Shaping a nanobody against a cupin domain

The target is a cupin type-2 domain-containing protein, a member of a family built around a small beta barrel. The site considered here combines a patch of strand surface with the neighbouring loops, and it mixes hydrophobic side chains, charged groups and exposed backbone.

Target sequence: MAETRDQGPKPFVVDIEKETLDNETFRTALWTGEQFQVTVMSIPVGGDVGHEVHTKEDQFLRLESGRGRVEMGPSKDEVTFTEEVSADWAVIVPKGTWHNIINIGDEPMKLYSIYAPPHHAHGTVHQTQADDVD

The binder is a nanobody, which starts as: QLQLQESGPGLVKPSETLSLTCTVSGGSISSIPGFWSWIRQPPGKGLEWIGHIFGDGIAIYNPSLKNRVTISVDTSKNQFSLKLSSVTAADTAVYYCARLFGAGYFEESRGQGTLVTVSS

Structure prediction before any mutation:
Amino acid sequence: MAETRDQGPKPFVVDIEKETLDNETFRTALWTGEQFQVTVMSIPVGGDVGHEVHTKEDQFLRLESGRGRVEMGPSKDEVTFTEEVSADWAVIVPKGTWHNIINIGDEPMKLYSIYAPPHHAHGTVHQTQADDVD
Amino acid sequence: QLQLQESGPGLVKPSETLSLTCTVSGGSISSIPGFWSWIRQPPGKGLEWIGHIFGDGIAIYNPSLKNRVTISVDTSKNQFSLKLSSVTAADTAVYYCARLFGAGYFEESRGQGTLVTVSS
Repeated sequence: MAETRDQGPKPFVVDIEKETLDNETFRTALWTGEQFQVTVMSIPVGGDVGHEVHTKEDQFLRLESGRGRVEMGPSKDEVTFTEEVSADWAVIVPKGTWHNIINIGDEPMKLYSIYAPPHHAHGTVHQTQADDVD
Repeated sequence: QLQLQESGPGLVKPSETLSLTCTVSGGSISSIPGFWSWIRQPPGKGLEWIGHIFGDGIAIYNPSLKNRVTISVDTSKNQFSLKLSSVTAADTAVYYCARLFGAGYFEESRGQGTLVTVSS
């Protein structure tokens, strides 16, 4: 990769709604700094963000379009929190919380995410969910 | 321990509806989290997901099949079912029911599979 879309750690101003809606990758890092990382995601019909837990990071996600099912809980096999979400809804995941966001709509679900601290390598691009090896 | 078992006819005539049921034991569909899933493997091909249903009845489907597929859940019987309408020879496959943790992974519990042949 001769050039990356990730503009961190430089000062950066972006139309985050446009970047999120136009994104066609499963995940693209837009800005990685020392304290947080901004990514954009597109989740295909029938897809999900992934059932996972982050032991070091809090995560903020915001939907720009689509319909999602949020699941959260204290362990892999225990869901204690569910919610349906849509455009303009935020999902806040404390570190140590098992979670997933599942596309339950009939169009791609578009969202952006902030990890604090950064979770993926600077300049990360995952074309599909299978490319997510973190 | 969670176990899943497929049941239903192994032979279906073209243009008719394929109907399968998955019986779940060792855990409750309404209580434990999961993508309660139908997957198939046509002869000589890889696995293809058909759709998922959650314990509360929300279902999501593979876009290529969406117009022909219905998945339903009966929590009182601890079962979930597949109906695939207007079948052709291309729908001949081994059909599996499974519990998955995510849309992209088939590493959880699944049944033994049942061959459904579409033939005159």

Residues are numbered sequentially along each chain, not by an antibody scheme. All structures and binding effects described here are computed, and none has been measured.

In the starting model, the binder's CDR1 rests P33 against target D77 and V79, and F35 against target D48 and I102. CDR2 covers target R69, I102 and I104, while CDR3 reaches the target loops around D48, H51 and K76. Framework residues W49 and P63 touch target G46 and V45, respectively. Each round alters the running best and is compared with it.

Round 1 makes the substitution A103M in CDR3, and the variant underperforms in silico. The binder's alanine lies against target G47 and forms a backbone hydrogen bond to target D48. With methionine, the nanobody cannot be placed reliably. A longer side chain may be hard to accommodate in the loop as it stands, though there are no new contacts to confirm this.

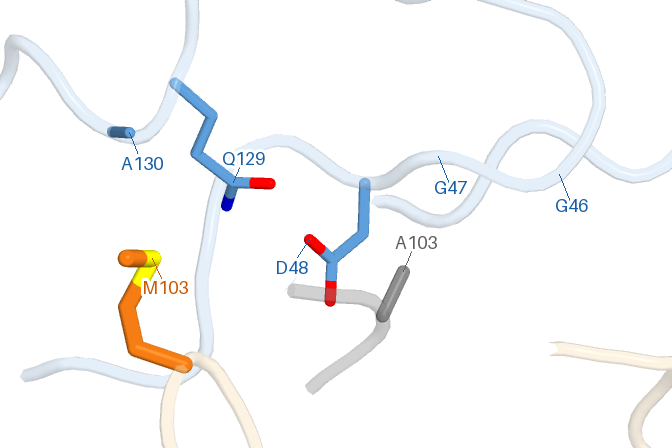
A103M is overlaid on the earlier pose near target G47, D48 and Q129, with the old side chain gray, the new one orange and target residues blue. Throughout, dashed lines are the polar contacts of just the one model drawn; some don't hold up in repeat predictions, and the text doesn't count them.

Round 2 tries A103L, and the modelled interface deteriorates. Leucine puts a branched hydrophobic group where a single methyl meets target G47, and the binding geometry again becomes uncertain. Extra hydrophobic bulk alone does not appear to help this version of CDR3.

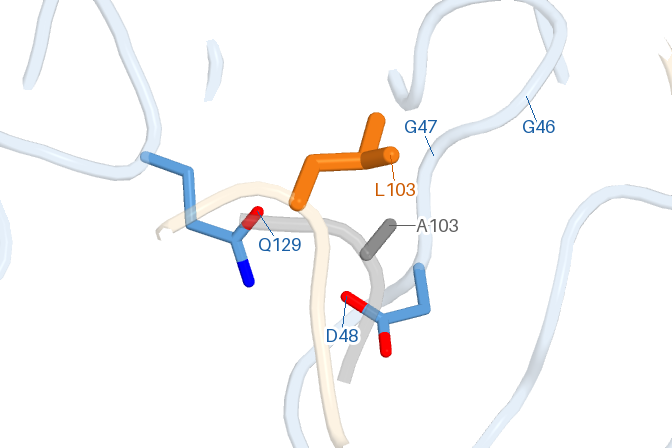
A103L is superimposed on the earlier pose beside target G46, G47, D48 and Q129.

With F101D, round 3 underperforms in silico. The binder's phenylalanine lies against target H51 and K76, whose ring and long aliphatic stem both suit an aromatic partner. The aspartate variant has no dependable pose. A negative charge might seem a good match for lysine, but it probably cannot replace the broad surface of the ring.

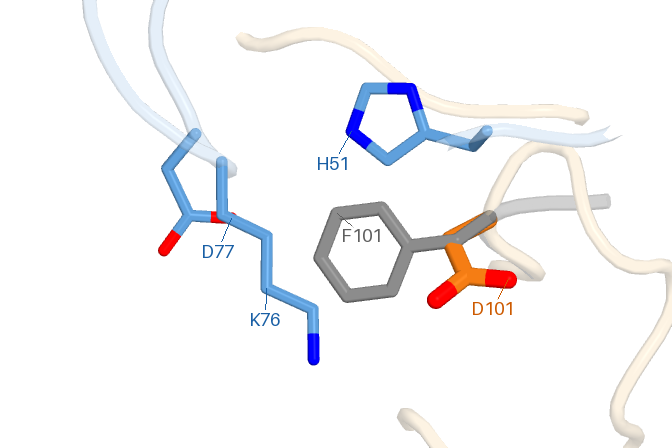
F101D is laid onto the earlier pose with target H51, K76 and D77.

Round 4 introduces D56R in CDR2, and the modelled interface deteriorates. The binder's D56 forms a salt bridge with target R69, whereas the variant finds no convincing placement. The likely reason is that reversing the charge removes an attraction and brings two positive groups together.

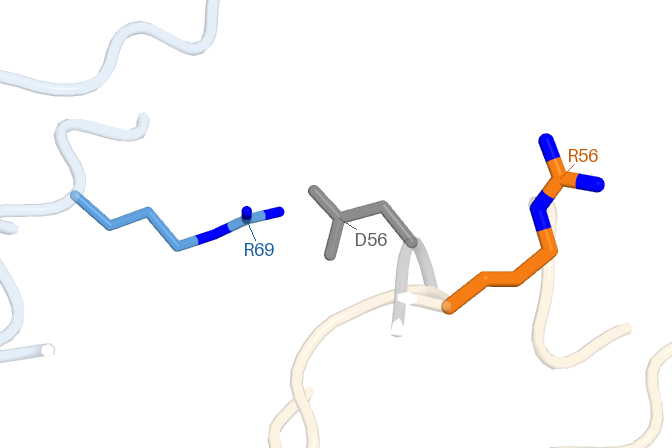
D56R is overlaid on the earlier pose next to target R69.

R99I, the substitution in round 5, underperforms in silico. The binder's arginine pairs with target D77, and isoleucine has neither the charge nor the reach to do so. No trustworthy complex emerges, which suggests that the starting design relies on this salt bridge or tolerates isoleucine poorly here.

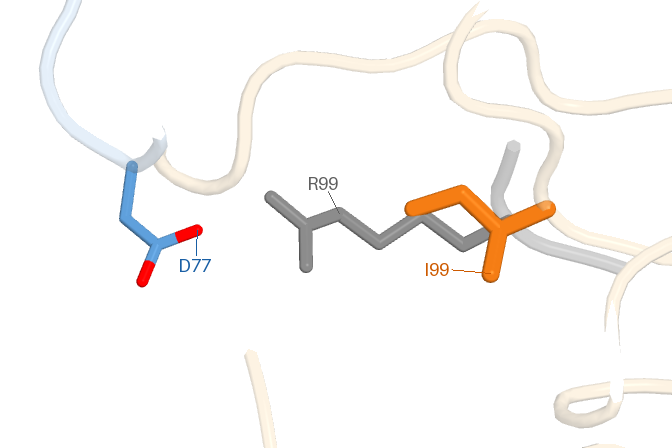
R99I is shown with target D77.

Round 6 combines I60V/E107G, and the modelled interface deteriorates. The binder's I60 spans target G46 and I104, while its E107 has no lasting contact with the target. Valine shortens the first side chain and glycine may loosen CDR3, but the variant's pose is uncertain and the two effects cannot be separated.

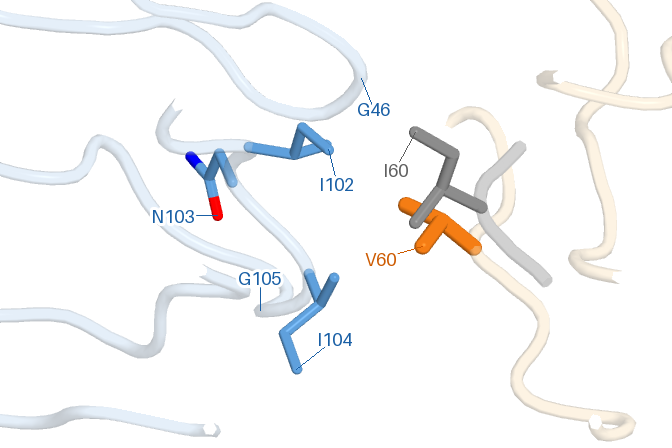
I60V is shown among target G46, I102 and I104.

In round 7, P33N/I60M underperforms in silico. A rigid proline against target D77 and V79 becomes a polar asparagine, and the branched isoleucine against target G46 and I104 becomes a flexible methionine. The model settles on no clear arrangement, and either substitution could be responsible.

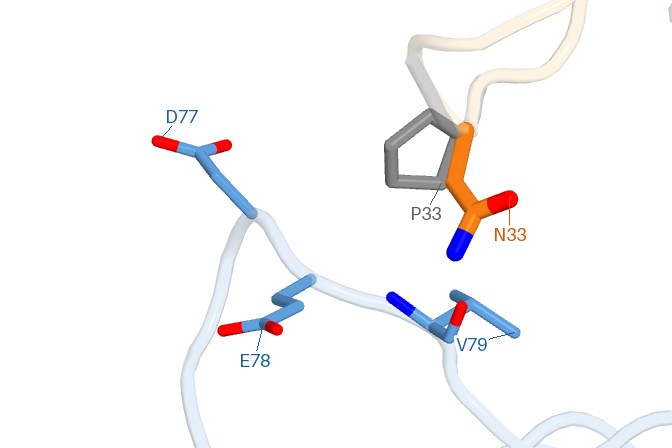
P33N is superimposed on the earlier pose near target D77, E78 and V79.

Round 8 tests I58T, and the modelled interface deteriorates. The binder's I58 leans on target E84 and I104. Threonine keeps the branching but is smaller and more polar, so it plausibly covers I104 less well, although no reliable pose is available to show it. The starting design is still the running best.

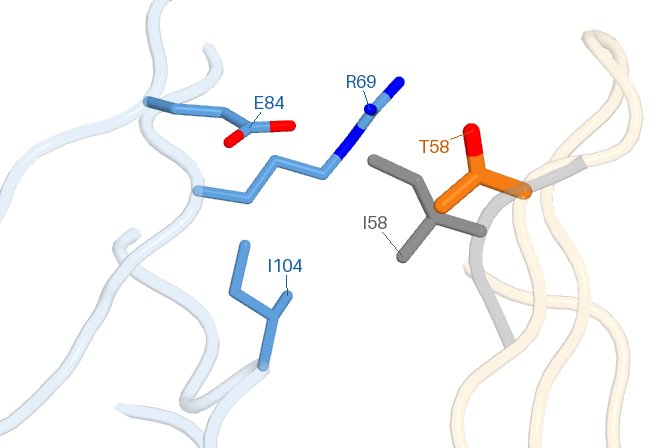
I58T is shown beside target R69, E84 and I104.

Round 9 makes G102S in CDR3, which outperforms the starting design in silico. The binder's glycine only grazes target D48, while serine lightly brushes target D48, G50, H51 and Q129. Its small hydroxyl group suits these polar surroundings, and replacing glycine may also steady the loop. The contacts are faint, so both explanations are tentative. G102S is carried forward.

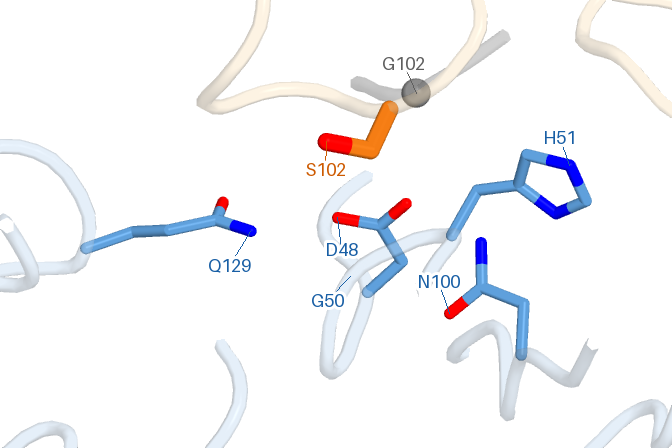
G102S is shown with target D48, G50, H51, N100 and Q129.

Round 10 pairs I60V/G104R and leaves the modelled interface about the same. The binder's V60 keeps the contact with target I104 but loses target G46. At binder position 104, glycine's backbone hydrogen bond to target Q129 gives way to an arginine that lies along Q129 and bonds to the backbone of target Q129 and D132. A loss and a gain may be cancelling, and neither substitution is kept.

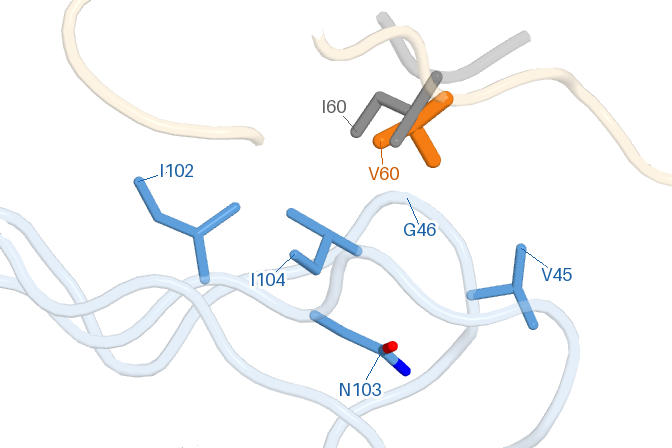
I60V is shown near target V45, G46, I102 and I104.

In round 11, R99Y/S102N performs roughly level with the running best in silico. The binder's tyrosine gives up the salt bridge to target D77 and finds no stable partner. Its N102 settles against target G50 and H51 and hydrogen bonds to the H51 backbone, while binder G34 gains a backbone hydrogen bond to target E71. These additions may compensate for the missing charge pair. The running best retains R99 and S102.

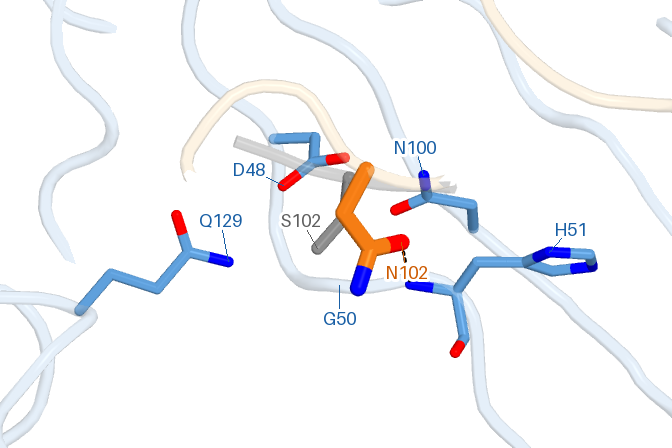
S102N is shown among target D48, G50, H51, N100 and Q129.

Round 12 brings I32P/A103M, and the modelled interface improves greatly. In CDR1, the binder's I32 only skims target D77, whereas P32 sits against target V79. In CDR3, M103 keeps the backbone hydrogen bond to target D48 but lacks alanine's contact with target G47.

The changes spread further. Binder G34 gains a backbone hydrogen bond to target E71, binder W49 reaches target V45, and binder H52 bonds to the backbone of target G46. Meanwhile, binder F35 leaves target D48, and the salt bridge from binder R99 to target D77 disappears. This pattern suggests a small reseating of the nanobody, perhaps aided by consecutive prolines stiffening CDR1. Methionine at 103 fares poorly in round 1, so its effect seems to depend on P32, S102 or both. This round alone cannot divide the credit, and both substitutions join the running best.

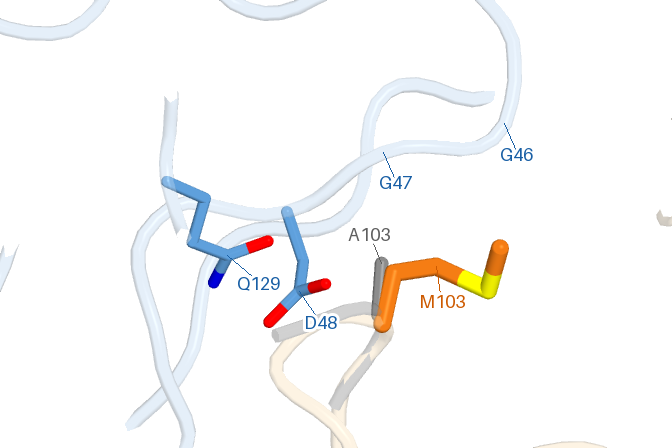
A103M is shown with target G46, G47, D48 and Q129.

F35W/F106V, in round 13, underperforms by a wide margin in silico. The binder's F35 touches target I102, and tryptophan keeps that contact while adding target D48. Binder position 106 has no persistent target contact before or after. The contacts do not explain the loss. The larger ring may crowd the interface, or F106 may support the shape of CDR3 from within the nanobody.

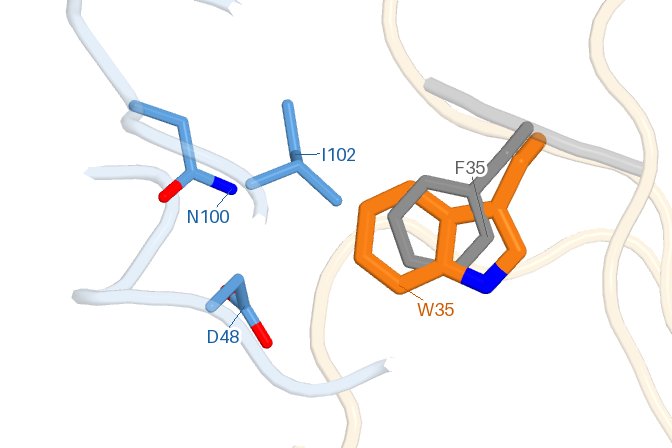
F35W is shown beside target D48, N100 and I102.

Round 14 applies G34S/F101A, and the modelled interface deteriorates sharply. In the running best, binder G34 bonds through its backbone to target E71, and binder F101 lies against target H51 and K76 with a backbone hydrogen bond to target N100. The variant cannot be positioned with confidence. Removing the ring is a plausible cause, consistent with round 3, but serine could also disturb a backbone shape that favors glycine.

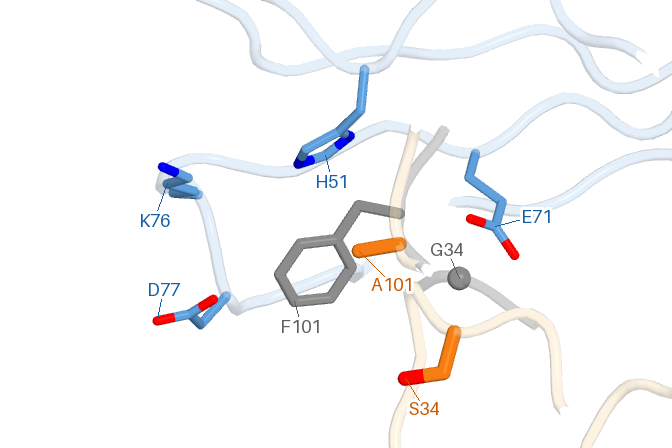
F101A and G34S are shown with target H51, E71, K76 and D77.

Round 15 makes the reversion M103A, which underperforms in silico. The binder's alanine recovers its contact with target G47 and keeps the backbone hydrogen bond to target D48, so the contacts offer no reason for the decline. The comparison does isolate methionine, however: with P32 and S102 present, it is preferred to alanine, the reverse of round 1. M103 stays.

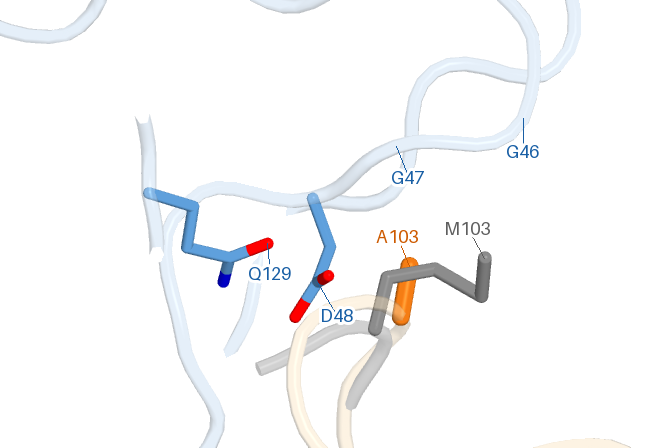
M103A is shown near target G46, G47, D48 and Q129.

The best design overall is the one from round 12, carrying I32P/G102S/A103M. It far outperforms the starting design in silico, and its interface is predicted with confidence.

Final sequence: QLQLQESGPGLVKPSETLSLTCTVSGGSISSPPGFWSWIRQPPGKGLEWIGHIFGDGIAIYNPSLKNRVTISVDTSKNQFSLKLSSVTAADTAVYYCARLFSMGYFEESRGQGTLVTVSS

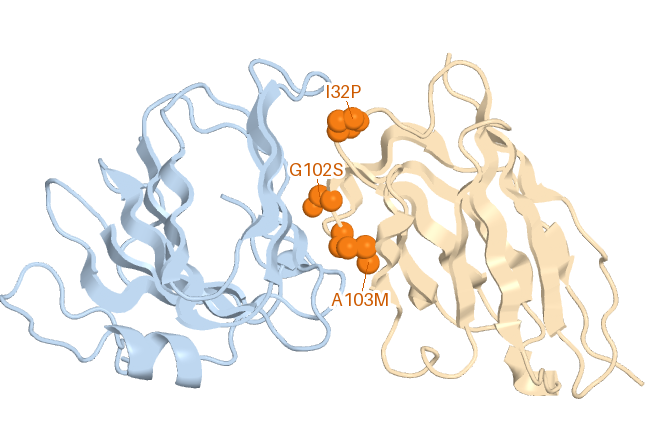
The whole final complex is shown with the target pale blue, the binder pale orange and the side chains of I32P/G102S/A103M as orange spheres.

Against this target, the predictions favor close packing supported by backbone hydrogen bonds. In the binder's CDR1, that means prolines at 32 and 33 against target V79, glycine at 34 bonding to target E71, and phenylalanine at 35 on target I102. In CDR2, they favor a negative charge at 56 facing target R69 and hydrophobic cover for target I104 from I60. Binder F54, H52, W49 and P63 extend this surface, though no round varies them. In CDR3, they favor an aromatic ring at 101 against target H51 and K76, and a small polar residue at 102, where serine hydrogen bonds to target D48 and Q129 in the final model. The backbone at binder positions 103 and 104 bonds to those same two residues, and methionine at 103 shows its advantage only in the design that also has P32 and S102.

The predictions disfavor arginine at binder position 56, aspartate at 101 and the pairs F35W/F106V and G34S/F101A, along with threonine at 58, isoleucine at 99 and leucine at 103 in the starting background. The salt bridge to target D77 appears dispensable when other contacts form, and binder E108 ends up near that same aspartate, a possible repulsion that remains untested. Added contacts do not guarantee better predicted binding here, so each side chain is best judged together with the loops around it.